# A nanobody against an EthD domain-containing protein

The target is an EthD domain-containing protein from Periconia.

Target sequence: MSTSTAKPAVIITCLYPRVPEFSFNTDYYLSTHIPLAKELWGPLGMGRVSVAEVTGSPDYAYKITIEFKDLESWETALEDESTRRLGDDGKNFTNSKPVFIAGNVIG

Starting nanobody (numbered sequentially, like the target): EVQLVESGGGLVQPGGSLRLSCAASGFLDDVYRLSWVRQAPGKGLEWVSYITALRGRTNYADSVKGRFTISRDNSKNTLYLQMNSLRAEDTASYYCAREDGLTGEIDVWGQGTLVTVSS

Structure prediction before any mutation:
């Protein structure tokens, strides 16, 4: 009997800082950008993605949690040529440059 | 706020060696590359080398391969450029730069450090 689902070895946190004249098109992000990310990074080891609007921080507006198979998969995704499309797509929904923080899962 | 501060430039003879440092302050995330870019007097910018934040993958311009080595001290958030077998054509202001790995744009520049290679 097995109930195992492959656990991610890595969790990526993506944060969008609040910047002067901050703008963020949530409809575009959820309907176009996130599906593009799943299309491009899914085959490279991306799993579950959760998008949250930040409630209490003056510094950040949006927080995205991205599961990846392992750190090597995350690095491969960052270096993949198709990732340029995700980076360039940012101008279509926001004037904020995201911050990415990877962490190994330890619990 | 990310700031980059270079040091280690100076006057050196041809064939000599010099090590440049770039101290980064502020938060640096996984998606950037740290790069060295140089500008010789009266010339445009020339990319020299980069190192990736995540696993330290390096790359070099052909003009410096085998002579220059880029490295990073992960614990100190400091980038280095070891320059050996220096030539007069290496005379330039050397800039540390943060390159967005997703878009390829340089979004943070240091102030530069001057390297003069002269007999």
């Amino acid at each position: 009997m097995s109930t195992s689902t492959a656990k991610p070895a890595v969790i990526i946190t993506c944060l969008y800082p609040r910047v002067p004249e901050f703008s963020f098109n949530t409809d575009y992000y959820l309907s176009t950008h996130i599906p593009l990310a799943k299309e491009l990074w899914g085959p490279l080891g991306m799993g579950r993605v959760s998008v949250a609007e930040v409630t209490g921080s003056p510094d950040y507006a949006y927080k995205i949690t991205i599961e990846f198979k392992d750190l090597e998969s995350w690095e491969t995704a960052l270096e993949d040529e198709s990732t340029r499309r995700l980076g360039d797509d940012g101008k279509n929904f926001t004037n904020s440059k995201p911050v990415f923080i990877a962490g190994n899962v330890i619990g | 706020e990310v700031q980059l501060v270079e040091s280690g430039g100076g006057l050196v003879q041809p064939g000599g060696s010099l090590r440049l440092s770039c101290a980064a302050s502020g938060f640096l995330d996984d998606v950037y590359r740290l790069s060295w870019v140089r500008q010789a007097p009266g010339k445009g910018l020339e990319w020299v080398s980069y190192i990736t934040a995540l696993r330290g993958r390096t790359n070099y311009a052909d003009s410096v391969k085998g002579r220059f080595t880029i490295s990073r001290d992960n614990s100190k958030n400091t980038l280095y450029l070891q320059m050996n077998s220096l030539r007069a054509e290496d005379t330039a202001s050397y800039y540390c730069a943060r390159e967005d790995g997703l878009t390829g744009e340089i979004d943070v520049w240091g102030q530069g450090t001057l390297v003069t290679v002269s007999s």

All structures and changes in binding described here come from computation, not measurement.

## Round 1: Val31Ser + Gly101Met

The binder's Val31, in CDR1, rests against target Leu78 and Phe100, while Gly101, in CDR3, only grazes Leu78. With both edits, predicted affinity rises, and this design becomes the incumbent, the best so far.

Ser31 keeps the contact with Phe100. Met101 reaches target Leu78 and Glu79, and its backbone hydrogen-bonds to Arg84. Covering Leu78 with a long nonpolar side chain plausibly helps, though neither edit is tested alone.

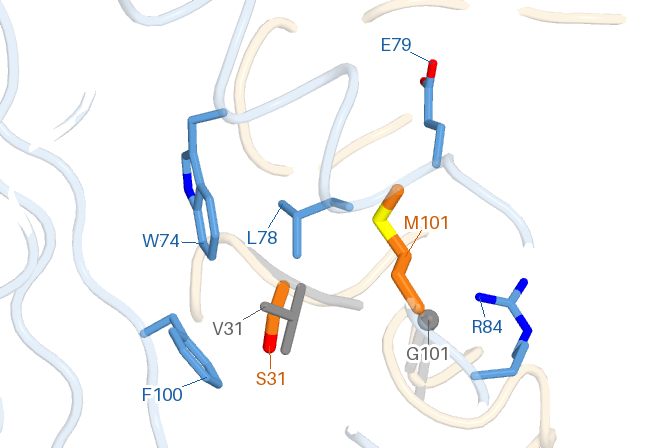
Gly101Met and Val31Ser near target Leu78, Glu79, Arg84 and Phe100, with old side chains gray, new ones orange and target residues blue. The close-ups each come from a single predicted structure, whose polar contacts are dashed; the description keeps to bonds found in a majority of the models.

## Round 2: Leu54Phe + Arg57His + Gly104Asp

In CDR2, Leu54 lies against target Leu71, Trp74 and Glu75, and Arg57 forms salt bridges with Glu75 and Glu79. CDR3's Gly104 brushes target Arg84. The modelled interaction gets much weaker, and the edits are dropped.

No reliable pose emerges. Removing a positive charge beside the glutamates is one possible cause among the three changes.

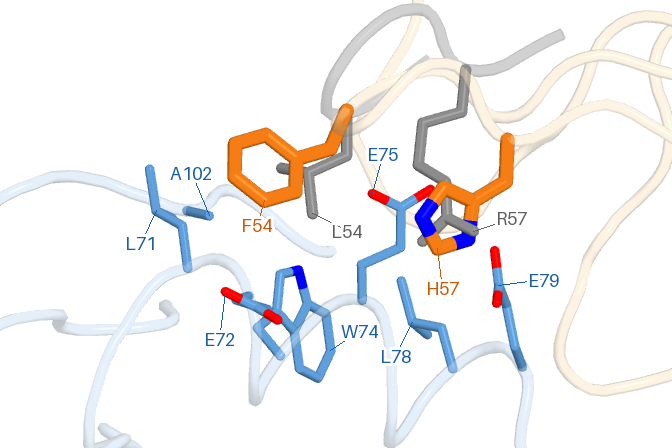
Leu54Phe and Arg57His near target Leu71, Trp74, Glu75 and Glu79.

## Round 3: Leu102Ser

Leu102, in CDR3, touches target Thr83, Gly87 and Phe100 and shares a backbone hydrogen bond with Arg84. Predicted affinity hardly moves, so the incumbent stays.

Ser102 retains only Thr83, and the binder's salt bridges from Glu99 to target Arg84 and Asp100 to target Lys97 disappear. New contacts may compensate: binder Phe27 meets target Ile101, and binder Thr103 meets Arg84.

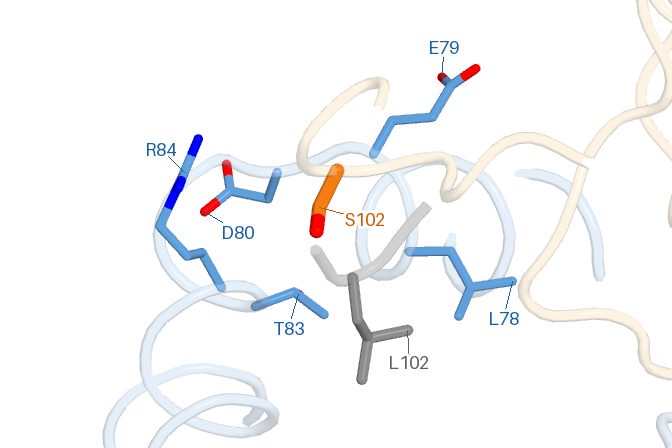
Leu102Ser near target Thr83 and Arg84, with the old binder laid onto the new pose.

## Round 4: Thr52Ala + Gly104Pro + Asp107Glu

Thr52, in CDR2, hydrogen-bonds to target Glu75. In CDR3, Gly104 skims target Arg84 and Asp107 pairs with Lys97. Predicted affinity falls, and the set is discarded.

Pro104 leans on Arg84, but Ala52 has no hydroxyl to offer Glu75, and Glu107 finds no steady partner. Either the lost polar contacts or the proline could be responsible.

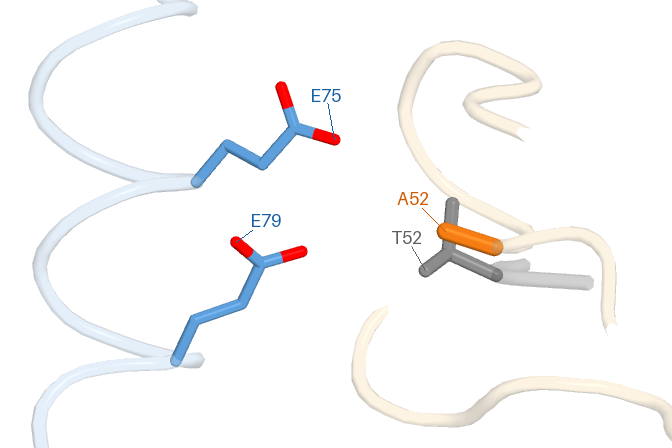
Thr52Ala beside target Glu75 and Glu79.

## Round 5: Gly104Pro

Here the only edit is at Gly104, which has little contact with target Arg84. The modelled interaction weakens, and glycine stays.

Proline again meets Arg84, but the salt bridge from binder Glu99 to that arginine is lost. CDR3 may need glycine's flexibility or small size here, and proline could account for at least part of the previous round's decline.

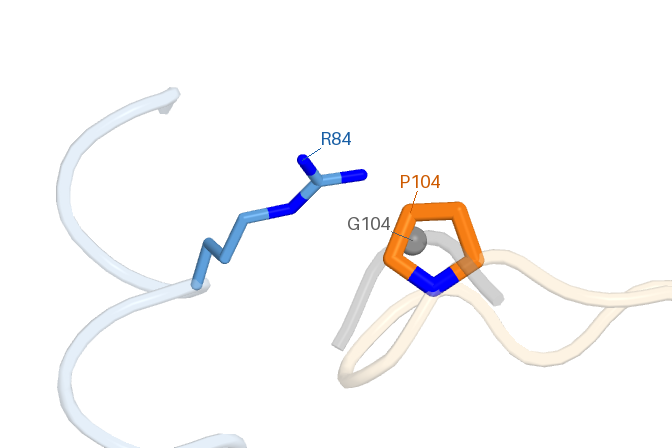
Gly104Pro beside target Arg84.

## Round 6: Gly104Phe + Asp107Glu

Gly104 sits at the edge of target Arg84, and Asp107 forms a salt bridge with Lys97. The pair lowers predicted affinity and is not kept.

Phe104 lies against Arg84, and Glu107 preserves the bridge. In CDR1, however, Phe27 loses target Val99 and Ser31 loses target Phe100. Bulk at position 104 may shift the binder away from this strand.

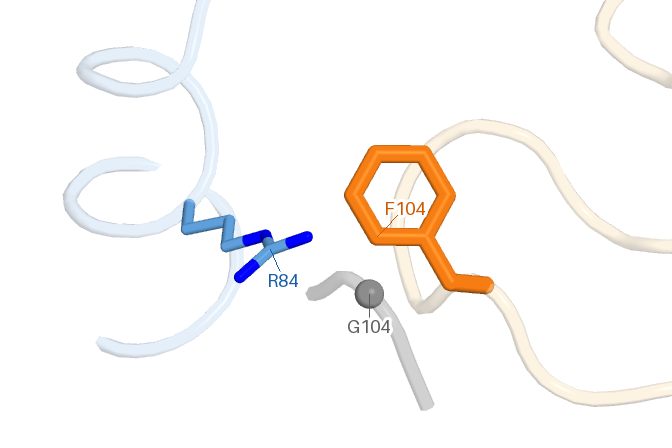
Gly104Phe beside target Arg84.

## Round 7: Asp100Gly + Thr103Ile + Asp107Asn

In CDR3, Asp100 and Asp107 both pair with target Lys97, while Thr103 touches Gly87. Predicted affinity falls sharply, leaving the incumbent in place.

The complex cannot be modelled with confidence. Removing both negative partners of Lys97 is a plausible cause, although the isoleucine may contribute.

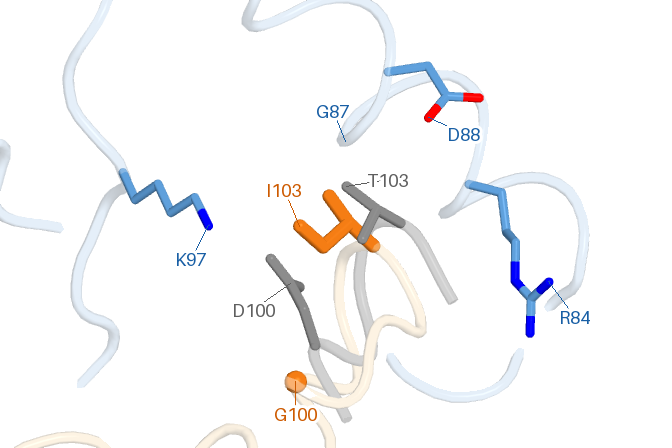
Thr103Ile and Asp100Gly near target Arg84, Gly87, Asp88 and Lys97.

## Round 8: Tyr32Leu + Leu54Ile + Gly104Pro

CDR1's Tyr32 lightly touches target Lys97, Leu54 rests on Leu71, Trp74 and Glu75, and Gly104 grazes Arg84. The modelled interaction gets weaker, and none of the edits survives.

The pose is too uncertain to read contacts from. Pro104 is unfavorable by itself, so little can be inferred about the other two edits.

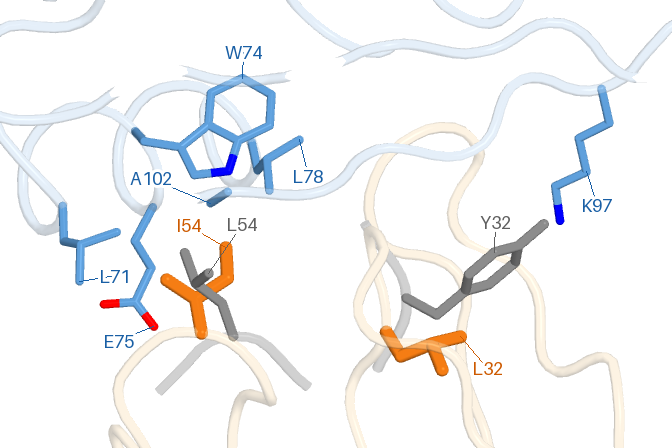
Leu54Ile and Tyr32Leu near target Leu71, Trp74, Glu75 and Lys97.

## Round 9: Asp30Asn + Ser31Val + Met101Phe

CDR1's Asp30 hydrogen-bonds to the backbone of target Phe100 and Ala102 and touches Ile101. Ser31 meets target Phe100, and Met101 covers Leu78 and Glu79. Predicted affinity is essentially unchanged, and the incumbent holds.

Asn30 loses the hydrogen bonds. Val31 regains Leu78, while Phe101 contacts target Leu78, Thr83 and Phe100. Added nonpolar contact may offset the polar losses.

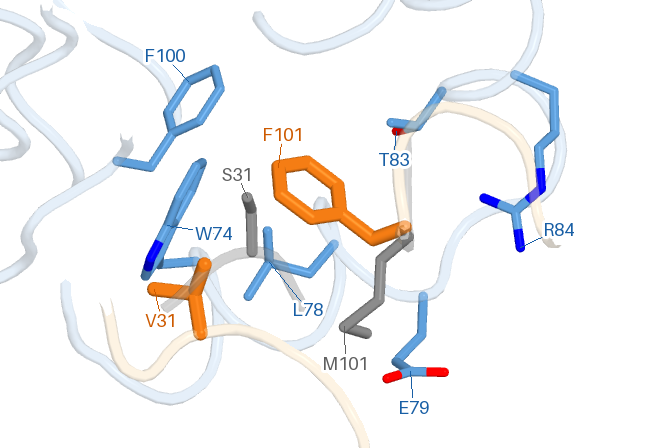
Met101Phe and Ser31Val near target Leu78, Thr83 and Phe100.

## Round 10: Glu99Tyr

The binder's Glu99, in CDR3, forms a salt bridge with target Arg84. The modelled interaction stays about as strong, so glutamate remains.

Tyr99 hydrogen-bonds to the same arginine, which suggests that a neutral polar partner can stand in for the charge.

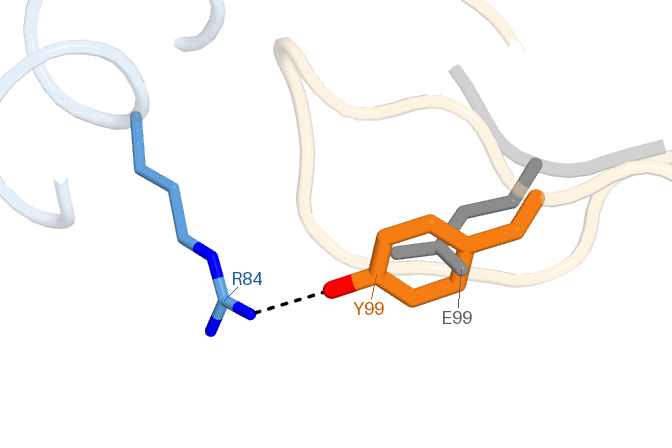
Glu99Tyr beside target Arg84.

## Round 11: Arg55Leu

Arg55, in CDR2, lies along target Leu71 and Glu75 and forms a salt bridge with the latter. Predicted affinity rises, giving a new incumbent.

Leu55 contacts Leu71, Glu72 and Glu75, with a backbone hydrogen bond to Glu75. Nearby, binder Tyr50 gains a hydrogen bond to target Glu79, while Leu54 loosens from Trp74 and Glu75. Leucine probably suits target Leu71 and the nonpolar stems of the glutamates, with binder Arg57 still supplying positive charge.

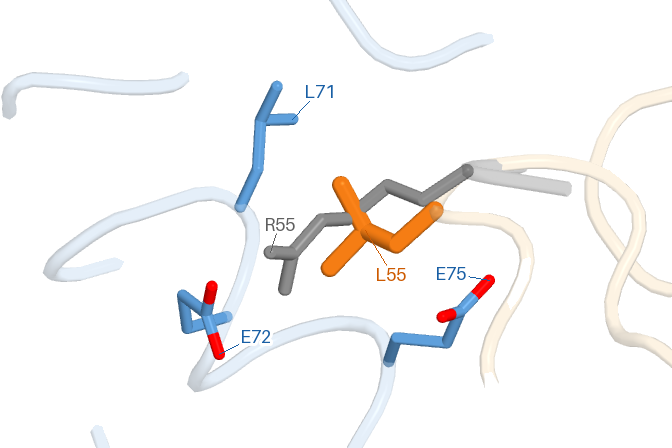
Arg55Leu against target Leu71, Glu72 and Glu75.

## Round 12: Leu54Asn

Leu54 now touches target Leu71 and makes a backbone hydrogen bond to Glu75. Asparagine leaves predicted affinity about level and is not adopted.

Asn54 keeps both interactions and also rests against Glu75, though binder Arg57 loses its bridge to that glutamate. Position 54 apparently need not be hydrophobic.

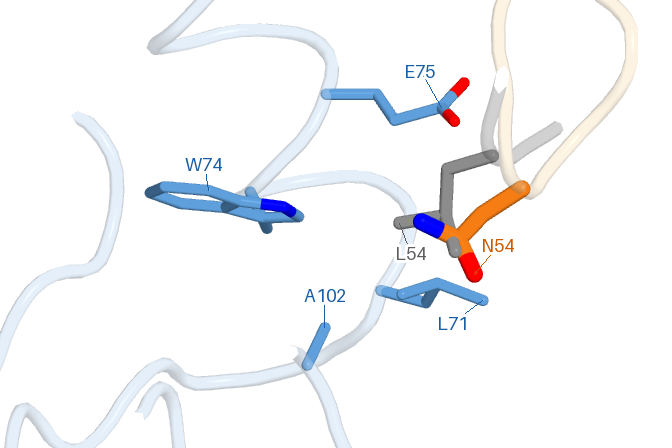
Leu54Asn near target Leu71, Trp74 and Glu75.

## Round 13: Ala53Ile

Ala53, in CDR2, makes only glancing contact with target Glu75. The modelled interaction gets stronger, and Ile53 joins the incumbent.

The isoleucine has no steady contact with the target, so contacts do not explain the gain. An effect on the loop's shape is possible.

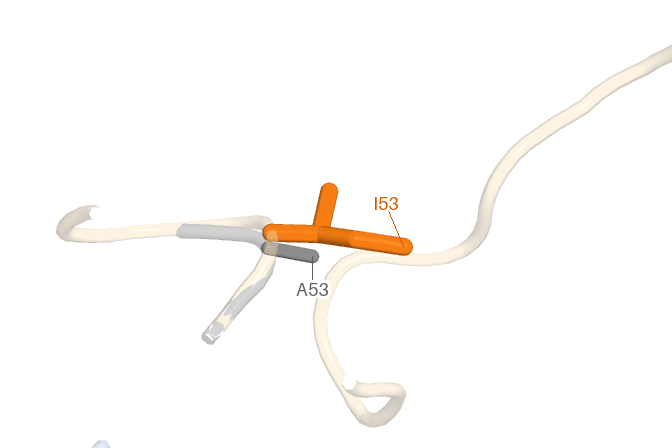
Ala53Ile, with no target residue close enough to be drawn.

## Round 14: Leu54Met

In this incumbent, Leu54 only skirts target Leu71, Trp74, Glu75 and Ala102. With methionine, predicted affinity falls, so leucine is retained.

Met54 fits more closely against Leu71, Trp74 and Glu75, which leaves the decline unexplained by contacts. Unlike the tolerated asparagine, methionine is longer than leucine and may be harder to accommodate.

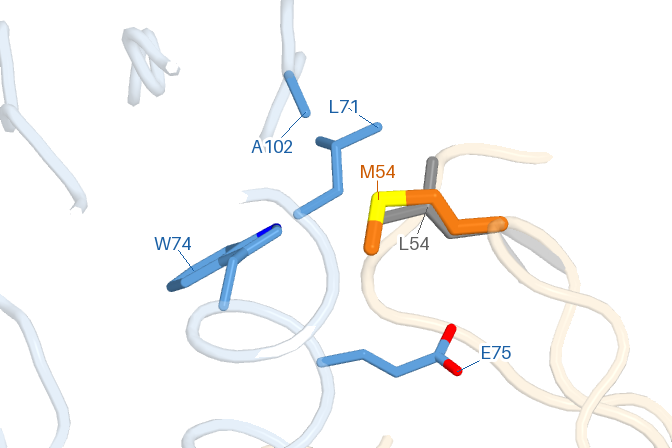
Leu54Met near target Leu71, Trp74, Glu75 and Ala102.

## Round 15: Leu54Met + Arg57His + Asp100Glu

Leu54 lightly touches target Leu71, Trp74, Glu75 and Ala102. Arg57 forms salt bridges with target Glu72, Glu75 and Glu79 and hydrogen-bonds to Thr76, while Asp100 pairs with Lys97. The modelled interaction becomes far weaker, and the incumbent stands.

Met54 sits as it did alone, and Glu100 keeps the bridge to Lys97. His57 hydrogen-bonds to the glutamates but, being mostly neutral, forms no salt bridges. That lost charge probably adds to methionine's cost.

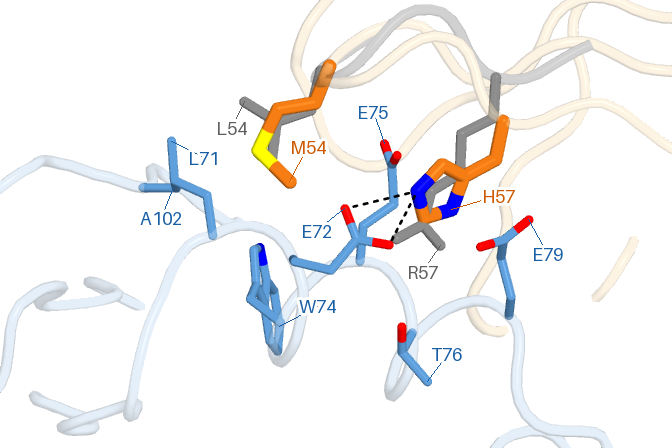
Arg57His and Leu54Met near target Trp74, Glu72, Glu75 and Glu79.

## Round 16: Thr52Asn + Met101Phe + Leu102Phe

Thr52 hydrogen-bonds to target Glu75, Met101 lies over Leu78 and Glu79, and Leu102 touches target Gly87 and Phe100. Predicted affinity rises, and all three edits are carried forward.

Asn52 hydrogen-bonds to both Glu75 and Glu79, and Phe101 keeps methionine's partners. Phe102 spreads across target Trp41, Leu78, Thr83, Gly87 and Phe100. Binder Asp30 also gains hydrogen bonds to target Trp74 and Phe100. Fuller coverage of the nonpolar patch and better polar pairing may both help, but their shares cannot be separated.

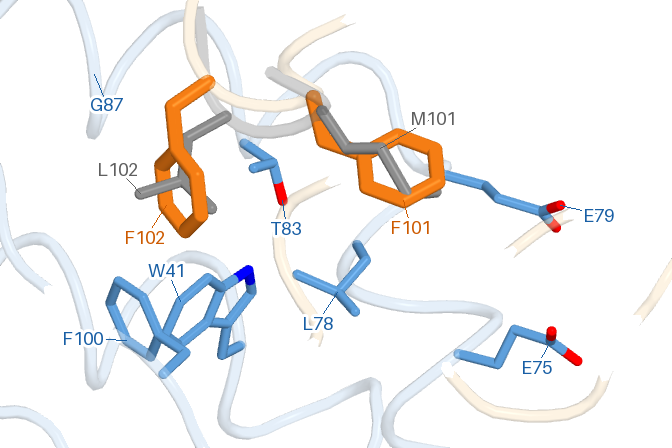
Leu102Phe and Met101Phe near target Trp41, Leu78, Thr83 and Phe100.

## Round 17: Arg57Tyr + Gly104Gln

Arg57 forms salt bridges with target Glu75 and Glu79, and Gly104 just reaches Arg84. A large fall in predicted affinity follows, and the pair is rejected.

Tyr57 hydrogen-bonds to target Glu72 and touches Glu75 but carries no charge, while Gln104 settles against Arg84. Either edit could be costly, since every design replacing Arg57 or Gly104 has fared worse.

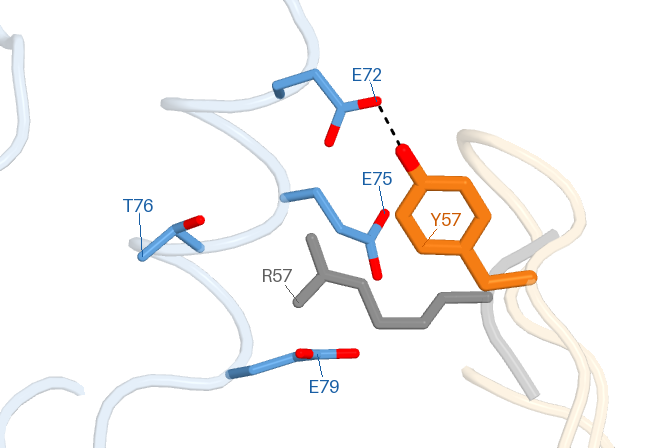
Arg57Tyr near target Glu72, Glu75, Thr76 and Glu79.

## Round 18: Asp30Gly

Asp30 hydrogen-bonds to target Trp74 and the backbone of Phe100 and Ala102, and also touches Ile101. The strength of the modelled interaction barely changes, and aspartate stays.

Gly30 gives up these contacts and merely grazes target Leu78, while binder Ser31 regains Phe100. The aspartate's hydrogen bonds may only just repay the cost of removing its charge from water.

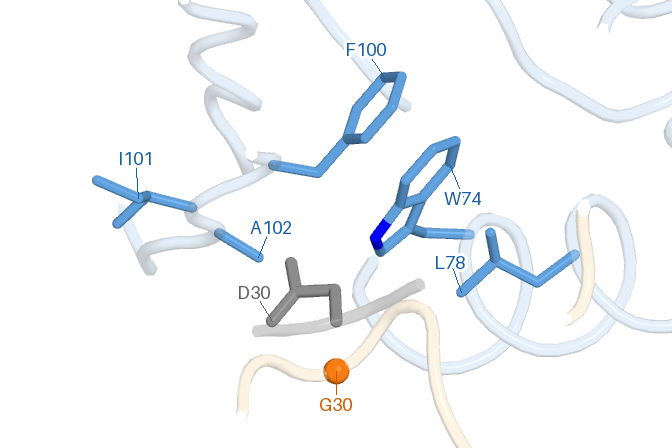
Asp30Gly near target Trp74, Leu78, Phe100, Ile101 and Ala102.

## Round 19: Tyr50Trp

Tyr50, in CDR2, has only slight contact with target Glu79. Predicted affinity holds steady, and the incumbent is kept.

Trp50 is just as peripheral, so the larger ring probably finds nothing more to cover.

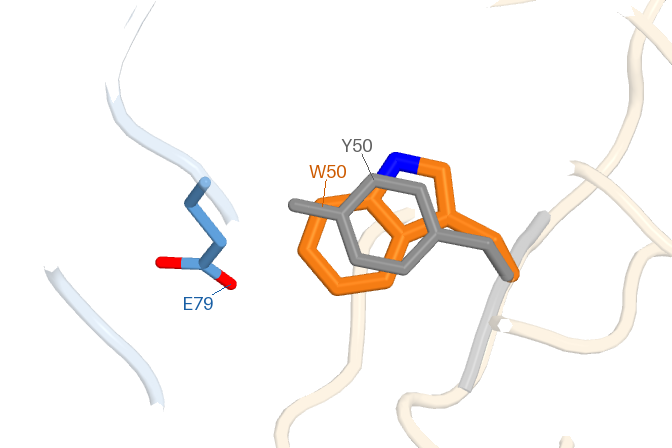
Tyr50Trp beside target Glu79.

## The resulting design

The best design is that of round 16, which differs from the start by Val31Ser + Thr52Asn + Ala53Ile + Arg55Leu + Gly101Phe + Leu102Phe. Its predicted affinity is far higher, and its interface is modelled with confidence.

Final sequence: EVQLVESGGGLVQPGGSLRLSCAASGFLDDSYRLSWVRQAPGKGLEWVSYINILLGRTNYADSVKGRFTISRDNSKNTLYLQMNSLRAEDTASYYCAREDFFTGEIDVWGQGTLVTVSS

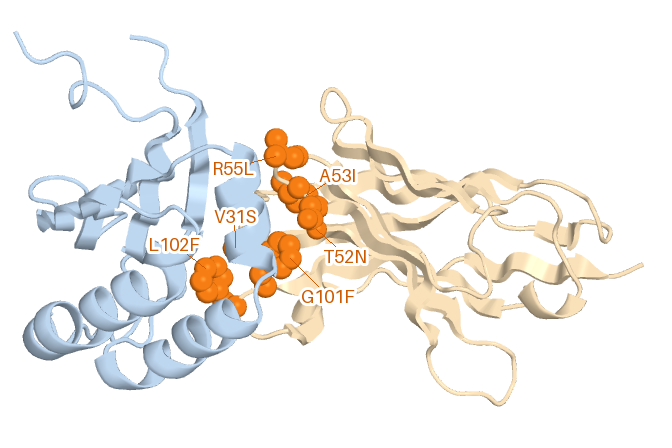
The final complex, with the target pale blue, the binder pale orange and side chains that differ from the start as orange spheres.

## What this target wants from a binder

The predictions favor large nonpolar side chains at binder positions 101 and 102. Phenylalanines there together cover target Trp41, Leu78, Thr83, Gly87 and Phe100, although their benefit appears only in combination with other edits.

Along the target helix bearing Glu75 and Glu79, they favor a positive charge at binder position 57, a hydrogen-bonding side chain such as asparagine at 52, and leucine at 55, against target Leu71. Binder Arg33 also pairs with Glu79 in the final model. Isoleucine is preferred to alanine at 53, for reasons the contacts leave open.

Target Lys97 appears to want an acidic partner, supplied by binder Asp100. CDR1's Phe27, Asp29 and Asp30 line the target strand from Val99 to Ala102, though position 30 tolerates substitution, as do 50 and 99.

The predictions argue against methionine at 54 and proline at 104 and, on evidence from combined edits, against other replacements of Gly104, neutralizing Arg57, or removing Asp100 and Asp107 together. At both 54 and 104, closer contact with the target can accompany lower predicted affinity.